# Side-chain changes in a minibinder against a four-helix bundle protein

The site on this four-helix bundle protein from the FCB group poses a mixed chemical problem. Its helices present aromatic and aliphatic side chains among acidic and basic ones, so a binder must cover a nonpolar surface while accommodating the charges around it. All structures and binding effects described here are computed, not measured.

Target sequence: MKEELFSYRDLAAYQRSKTLVSEIYGILESFPQKETYALCDQLRRAVISIPSNIAEGMGRVSVKEQIHFIEIAFGSLYEVMCQTELAKDLNYISEAQFKNIEETVRDVAKPLSGLRTKRINLVKGIPEGK

Starting binder sequence: SLRRYLYLYLMFFFKYKIFNGYHGDPMDDFFKIRDKIPSLKSLEELKAAIEEIMPGELTEEAVEEAEEAAEEAAS

Co-folded model of the target and the binder:
């Protein structure tokens, strides 16, 4: 019973998104103070949103709502990748840090895409009432 | 800079598409186009890359949304 309510904990997308959160928080320590309420704030909000929206979506009864929250998580994943690219271009992080973050982004994206596709197929395969 | 603007444009374009029915491989296409950005000389070249990899997805609505959001973010 309780395990089904919190089944998102077993999802690869969720577990890998928590890894991404830890990695982003780790690189933020090297950002200059001027970015505290700019790029750092944007990165923190975006990366926390990923596991938060995966968990929120899996708690919804409606499959269409589940898709919506998965898509919000995808939007945040694009944000993290873009903002990490900008951080690299500004020399706030090393090439090694950048490549590690990108690898984790790819590792989140794969199972997240699977969650989305499965639910889209369920919507398409569910007979509508007459 | 141009490169910063192109990354922002691409991000907002994909954020729009994921919410508006894009059923391809959303991250694979994103990375394919992102990898081209350092060599691109204009927004028109980015749009051409998007059209090549995601034919038909660069609709008037998608362009308007991405341009508005990227300009706001860049200001």
């Amino acid at each position: 019973m309780k395990e089904e309510l919190f089944s998102y904990r077993d999802l690869a997308a969720y577990q890998r998104s928590k890894t991404l959160v830890s990695e982003i928080y780790g690189i933020l320590e090297s950002f200059p103070q001027k970015e505290t309420y700019a790029l750092c704030d944007q990165l923190r909000r975006a990366v926390i949103s990923i596991p938060s929206n995966i968990a929120e979506g899996m708690g919804r009864v409606s499959v269409k709502e589940q898709i919506h929250f998965i898509e919000i998580a995808f939007g945040s994943l694009y944000e993290v990748m873009c903002q990490t690219e900008l951080a690299k271009d500004l020399n706030y992080i090393s090439e090694a840090q950048f490549k590690n973050i990108e690898e984790t982004v790819r590792d989140v994206a794969k199972p997240l895409s699977g969650l989305r596709t499965k639910r889209i197929n369920l919507v398409k395969g569910i007979p509508e009432g007459k | 800079s141009l490169r910063r603007y192109l990354y922002l444009y691409l991000m907002f374009f994909f954020k729009y598409k994921i919410f508006n029915g894009y059923h391809g491989d959303p991250m694979d296409d994103f990375f394919k186009i992102r990898d081209k950005i350092p060599s691109l000389k204009s927004l028109e070249e980015l749009k051409a890359a998007i059209e090549e990899i995601m034919p038909g997805e660069l609709t008037e609505e998608a362009v308007e949304e991405a341009e508005e959001a990227a300009e706001e973010a860049a200001s």

The 75-residue minibinder meets the site with two helices and their connecting loop. Below, residues numbered up to 35 are the binder's, and those from 68 upward are the target's.

## 1. Isoleucine 18 to valine and phenylalanine 31 to isoleucine

Ile18, in the binder's first helix, touches the target's Glu71, Phe74, Tyr78 and Arg116. Phe31, in the second, touches Met81, Glu102 and Arg106. Modeled together, the changes to valine and isoleucine appear to impair binding severely. Val18 loses Arg116, and Ile31 keeps only Arg106. Both smaller side chains may fall short, but their effects cannot be separated. The starting design is kept.

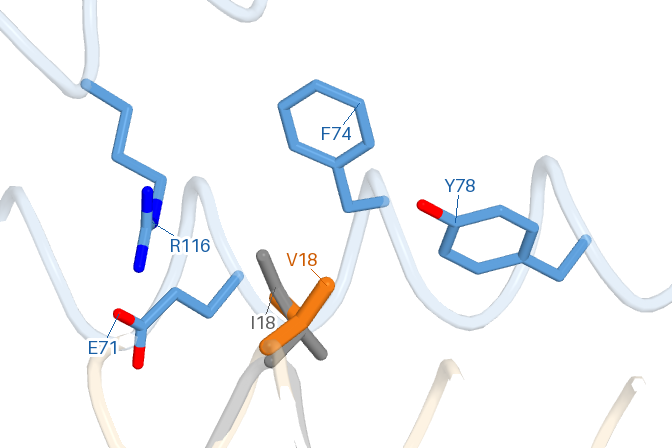
Isoleucine 18 to valine beside Glu71, Phe74, Tyr78 and Arg116, with the old side chain gray, the new one orange and target residues blue. Only one of the repeated predictions is pictured each time, with dashes for its possible hydrogen bonds; the text goes by what most predictions agree on, which may be fewer bonds.

## 2. Phenylalanine 31 to methionine

Here Phe31 alone changes, at its contact with the target's Met81, Glu102 and Arg106. Relative to the starting design, the methionine variant is predicted to bind better. Met31 keeps these partners and adds Val105, perhaps because a flexible chain follows the surface more closely than a ring. The binder's Ile18 also gains a backbone hydrogen bond to Arg116, while Pro26 loses one to Tyr78. Met31 is carried forward.

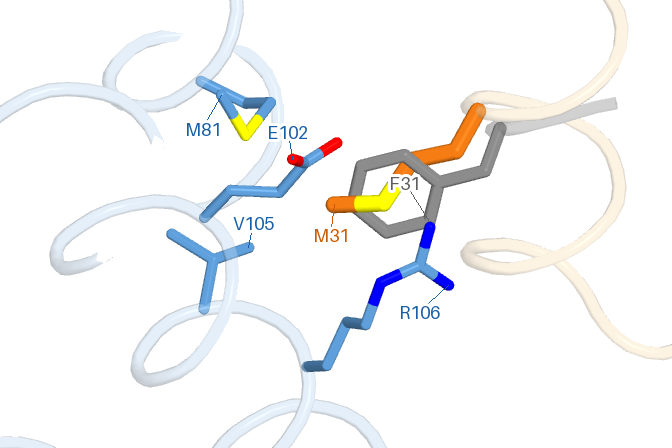
Phenylalanine 31 to methionine, with target Met81, Glu102, Val105 and Arg106.

## 3. Histidine 23 to glutamate

His23, in the binder's loop, rests against the target's Ile120. With glutamate there, predicted affinity stays at about that of the best design so far. Glu23 trades the Ile120 contact for a salt bridge with Lys124, and the two interactions may be of similar value. His23 stays.

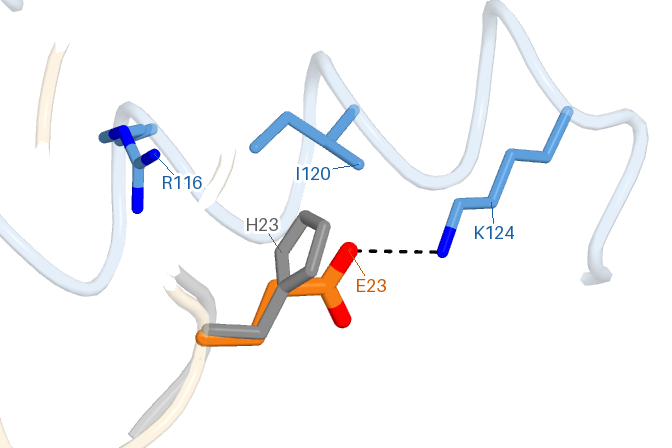
Histidine 23 to glutamate, with target Arg116, Ile120 and Lys124.

## 4. Glycine 21 to alanine

The loop residue Gly21 only grazes the target's Arg116. Computed binding after the change to alanine is on par with the best design so far. Ala21 is just as marginal a contact, suggesting that the added methyl group finds little to cover. Gly21 is kept.

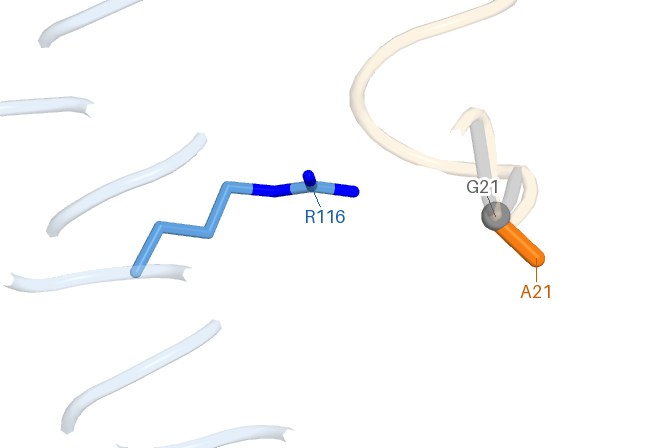
Glycine 21 to alanine, with target Arg116.

## 5. Phenylalanine 19 to glutamine and methionine 27 to arginine

Phe19, in the first helix, touches the target's Glu71 and Ile72. Met27, in the second, lies against Phe74, Leu77, Tyr78, Val105 and Ala109. Introducing glutamine and arginine together is predicted to worsen binding greatly. Gln19 keeps only Glu71, and Arg27 touches just Ala109 and Lys110. A charged group plausibly suits methionine's nonpolar site poorly, although this variant does not isolate that effect. Neither change is kept.

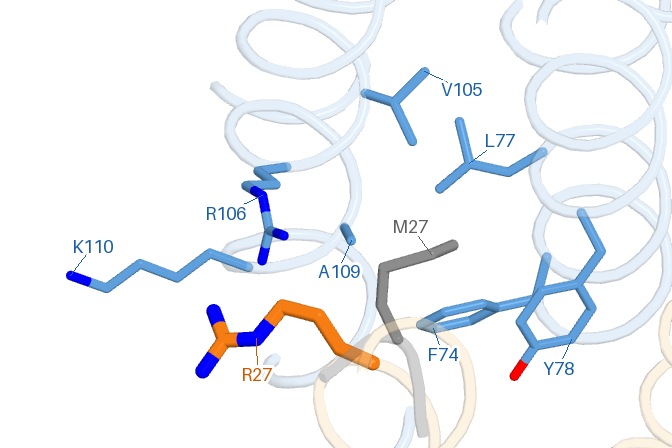
Methionine 27 to arginine, with target Phe74, Leu77, Tyr78, Val105, Arg106, Ala109 and Lys110.

## 6. Lysine 15 to glutamate

Lys15, in the first helix, contacts the target's Gly75 and Tyr78 and forms a salt bridge with Glu79. If glutamate is introduced, the predicted result is a large impairment. Glu15 retains only Gly75, and the binder's Ile18 and Met27 lose Tyr78 and Phe74, respectively. The likely cause is the broken salt bridge, possibly compounded by repulsion from Glu79. Lys15 stays.

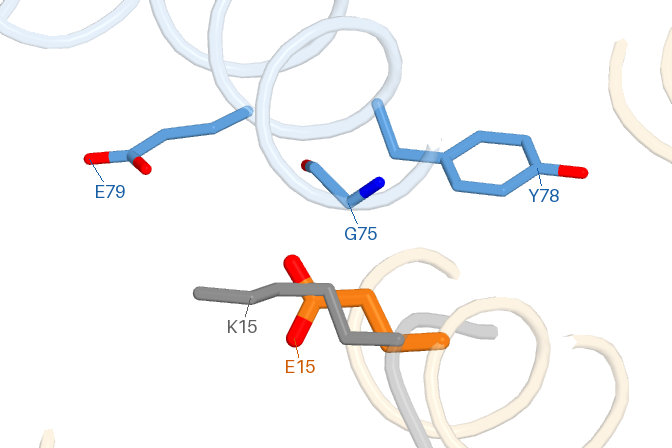
Lysine 15 to glutamate, with target Gly75, Tyr78 and Glu79.

## 7. Phenylalanine 30 to leucine

Phe30, in the second helix, sits against the target's Tyr78 and Met81. The modeled change to leucine appears to weaken binding drastically. The variant cannot be placed reliably on the target, so its contacts are unknown. Leucine may lack the broad, flat face that suits aromatic and sulfur-containing neighbors. Phe30 is retained.

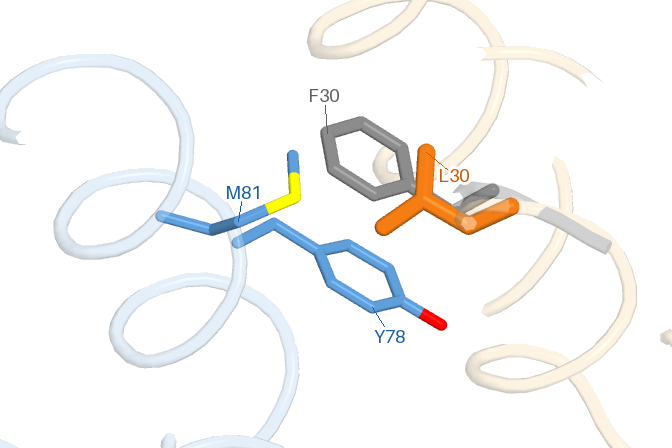
Phenylalanine 30 to leucine, with target Tyr78 and Met81.

## 8. Proline 26 to glycine

Pro26, early in the second helix, touches the target's Phe74. Relative to the best design so far, the glycine variant is expected to bind better. Gly26 only brushes Tyr78, but the neighboring Met27 gains a backbone hydrogen bond to it. Removing the rigid ring may let the backbone settle into that bond, outweighing the contacts that Arg4 and Ile18 lose with Leu86 and Tyr78, respectively. Gly26 is carried forward.

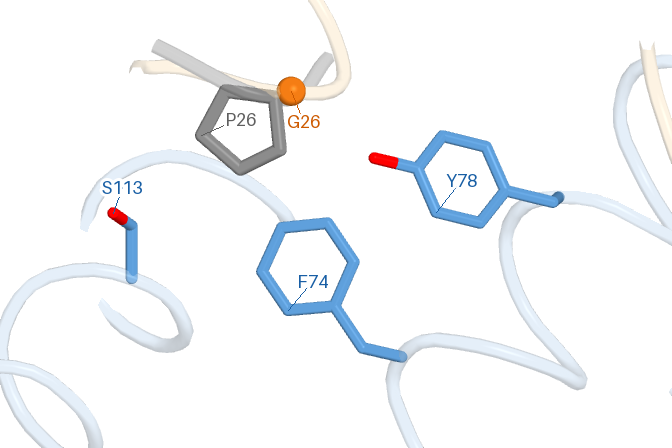
Proline 26 to glycine, with target Phe74, Tyr78 and Ser113.

## 9. Arginine 34 to valine

Arg34, in the second helix, forms salt bridges with the target's Glu85 and Glu102, close to the like-charged Arg106. With valine, predicted affinity is sharply diminished. Val34 still touches Glu85 but makes neither bridge, and the binder's Asp35 now lies near that acid. Losing the positive charge probably leaves an acidic patch uncompensated. Arg34 stays.

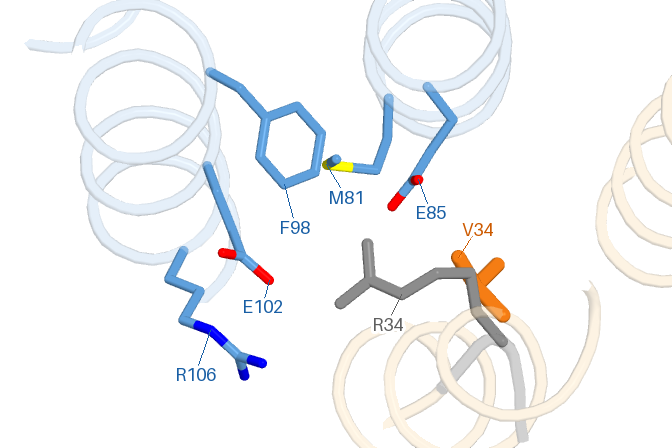
Arginine 34 to valine, with target Met81, Glu85, Phe98, Glu102 and Arg106.

## 10. Methionine 31 to phenylalanine

Met31 contacts the target's Met81, Glu102, Val105 and Arg106, and this change restores the starting residue. Computed binding is about level with the best design so far. Phe31 misses Val105, while Met27 gains Met81 and loses its backbone hydrogen bond to Tyr78. Methionine's earlier advantage may therefore depend on its surroundings, which now include Gly26. Met31 is kept.

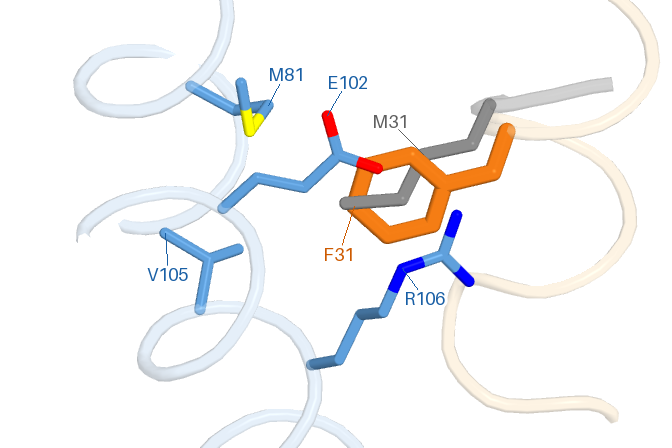
Methionine 31 to phenylalanine, with target Met81, Glu102, Val105 and Arg106.

## 11. Phenylalanine 19 to methionine and aspartate 28 to arginine

Phe19 touches the target's Glu71 and Ile72, and Asp28, in the second helix, forms a salt bridge with Arg106. Methionine and arginine together are predicted to improve binding. Met19 keeps the same partners, and Arg28 makes no lasting contact with the target. Tyr78 regains the binder's Ile18 but loses Lys15. These contacts do not explain the gain, and neither change can be credited alone. Both are carried forward.

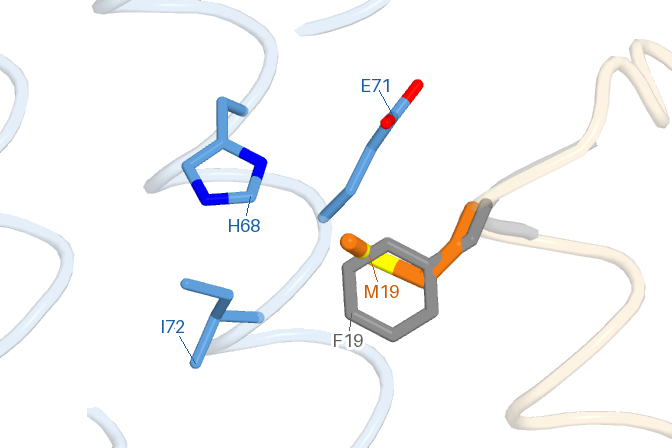
Phenylalanine 19 to methionine, with target His68, Glu71 and Ile72.

## 12. Arginine 3 to lysine

Arg3, near the start of the first helix, now makes only glancing contact with the target's Asp89. If lysine is introduced, the prediction is essentially no change in binding. Lys3 does form a salt bridge with Asp89, but an ion pair at the edge of an interface may be too exposed to water to add much. Arg3 stays.

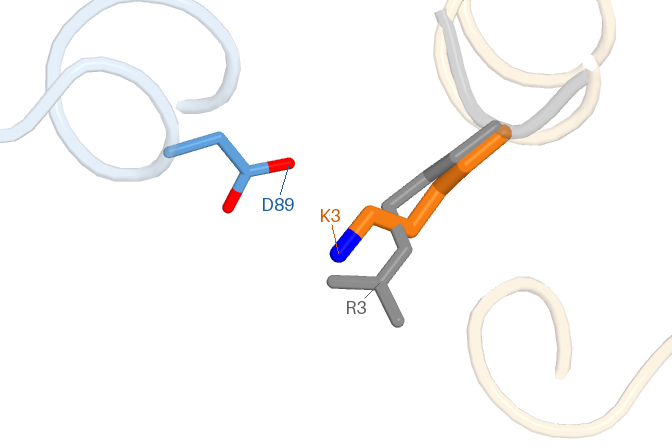
Arginine 3 to lysine, with target Asp89.

## 13. Lysine 15 to leucine

Lys15 now touches the target's Gly75 and pairs with Glu79. The modeled change to leucine appears to impair binding severely. Leu15 keeps Gly75 without the salt bridge, while Gly26 loses a backbone hydrogen bond to Tyr78 and Met27 loses Phe74. Since both neutral and acidic replacements fare badly, the positive charge itself probably matters. Lys15 is retained.

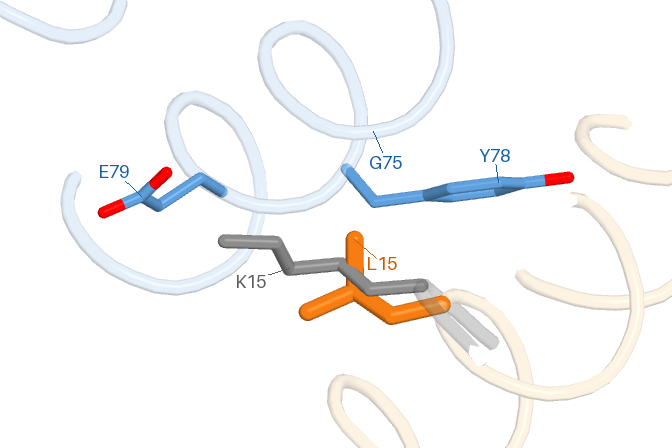
Lysine 15 to leucine, with target Gly75, Tyr78 and Glu79.

## 14. Phenylalanine 14 to isoleucine

Phe14, in the first helix, lies against the target's Tyr78. Relative to the best design so far, the isoleucine variant is predicted to bind far worse. Ile14 still reaches Tyr78, but Ile18 loses side-chain contact with Phe74 and Arg116, and Met27 loses Phe74. The ring may thus brace neighboring binder residues in a way that a smaller, branched side chain cannot. Phe14 stays.

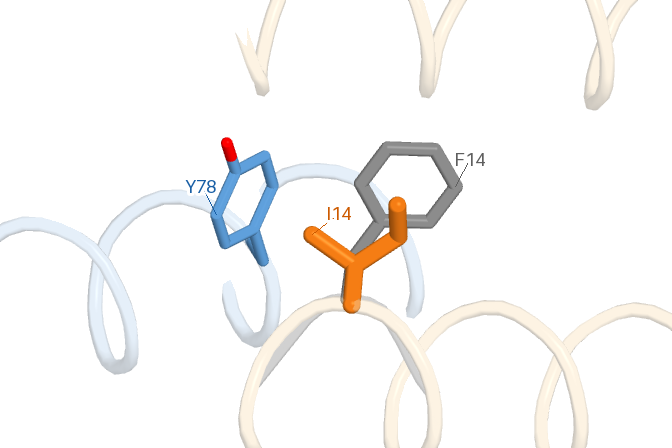
Phenylalanine 14 to isoleucine, with target Tyr78.

## 15. Methionine 27 to isoleucine

Met27 contacts the target's Phe74, Leu77, Tyr78, Val105 and Ala109, and its backbone hydrogen-bonds to Tyr78. With isoleucine, predicted affinity is diminished, though not drastically. Ile27 keeps most of these partners but loses Phe74 and the hydrogen bond. Together with the arginine variant, this suggests that the site favors both nonpolar character and an unbranched reach. Met27 is kept.

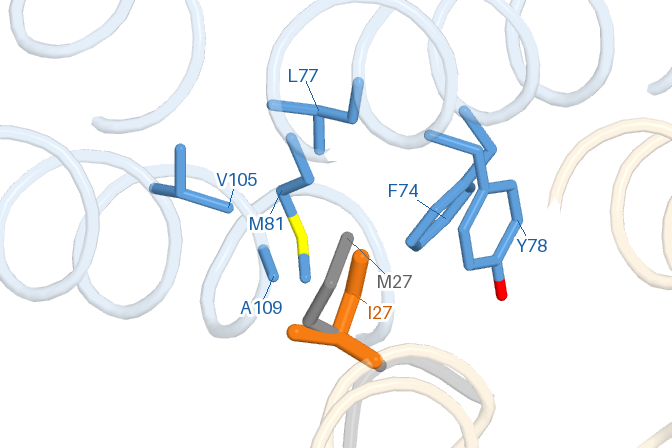
Methionine 27 to isoleucine, with target Phe74, Leu77, Tyr78, Met81, Val105 and Ala109.

## 16. Arginine 34 to isoleucine

Arg34 still bridges the target's Glu85 and Glu102. Computed binding after the change to isoleucine is much worse than that of the best design so far. Like valine, Ile34 touches Glu85, forms neither salt bridge and leaves the binder's Asp35 near that acid. Extra nonpolar bulk seems to be no substitute for charge. Arg34 stays.

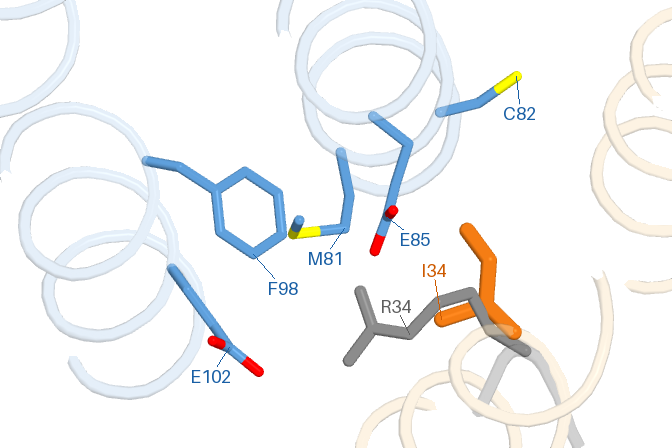
Arginine 34 to isoleucine, with target Met81, Cys82, Glu85, Phe98 and Glu102.

## 17. Arginine 3 to histidine

Arg3 lies just within reach of the target's Asp89. The change to histidine is expected to leave binding much as it is. His3 has no persistent target contact. The similar results for arginine, lysine and histidine suggest that this position contributes little. Arg3 is kept.

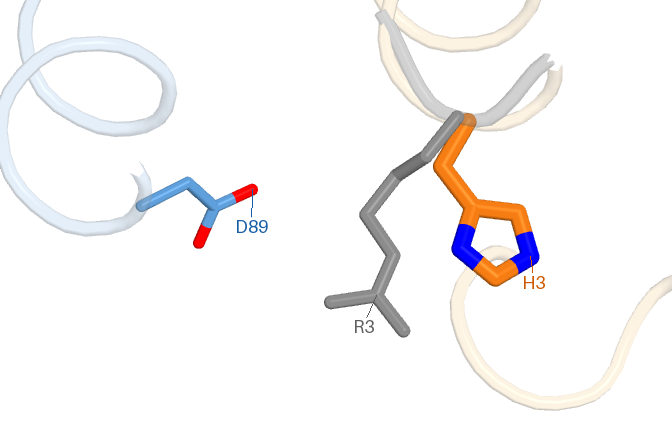
Arginine 3 to histidine, with target Asp89.

## 18. Methionine 19 to glutamine

Met19 rests against the target's Glu71 and Ile72. If glutamine is introduced, the predicted verdict is no appreciable change. Gln19 only skims His68, Glu71 and Ile72, so close contact here seems dispensable. This points toward Arg27 as the main liability in variant 5, although the backgrounds differ. Met19 stays.

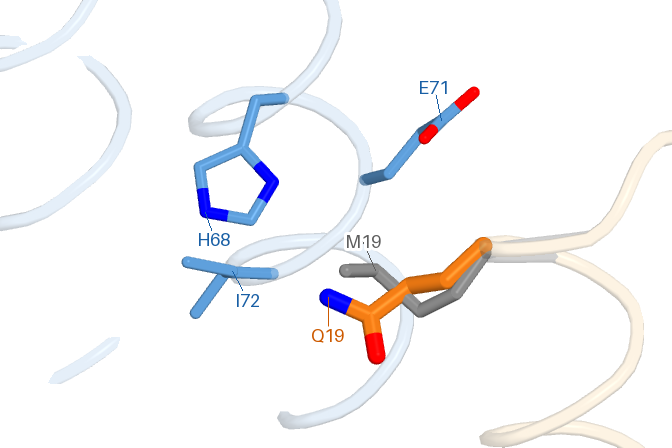
Methionine 19 to glutamine, with target His68, Glu71 and Ile72.

## The final design

The best design overall is variant 11, which combines phenylalanine 19 to methionine, proline 26 to glycine, aspartate 28 to arginine and phenylalanine 31 to methionine. It is predicted to bind far better than the starting design, and its interface is modeled with confidence.

Final binder sequence: SLRRYLYLYLMFFFKYKIMNGYHGDGMRDFMKIRDKIPSLKSLEELKAAIEEIMPGELTEEAVEEAEEAAEEAAS

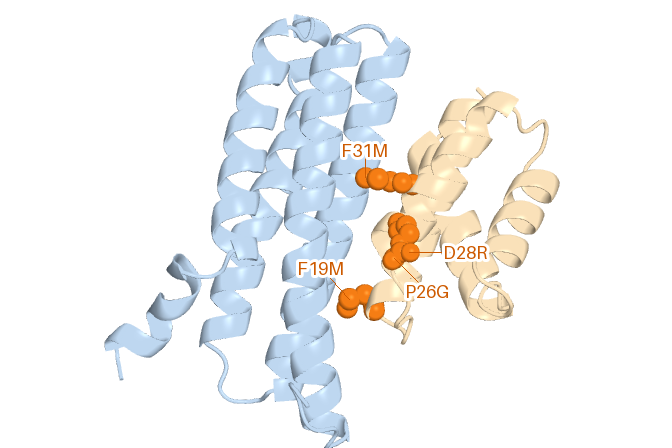
The final complex, with the target pale blue, the binder pale orange and the side chains that differ from the start as orange spheres.

## What the target wants from a binder

The predictions favor close nonpolar coverage of the target's Tyr78 and its neighbors Phe74, Leu77, Met81 and Val105. On the binder, that means aromatic rings at 14 and 30, methionine at 27, and methionine or phenylalanine at 31. Ile18 also lines this surface, although it is never varied alone. Glycine is preferred to proline at 26, apparently helping the backbone hydrogen-bond to Tyr78.

The predictions also favor long, positively charged side chains facing the target's acids: Lys15 for Glu79, and Arg34 for Glu85 and Glu102. Binder positions 3, 19, 21 and 23 tolerate the single changes tried, and new salt bridges at 3 and 23 bring no clear computed gain. Met19 and Arg28 are supported only as a pair.

The changes to avoid, by these predictions, are removing the charge at 15 or 34, reversing it at 15, placing branched aliphatic residues at 14, 27 or 30, and probably introducing a charge at 27.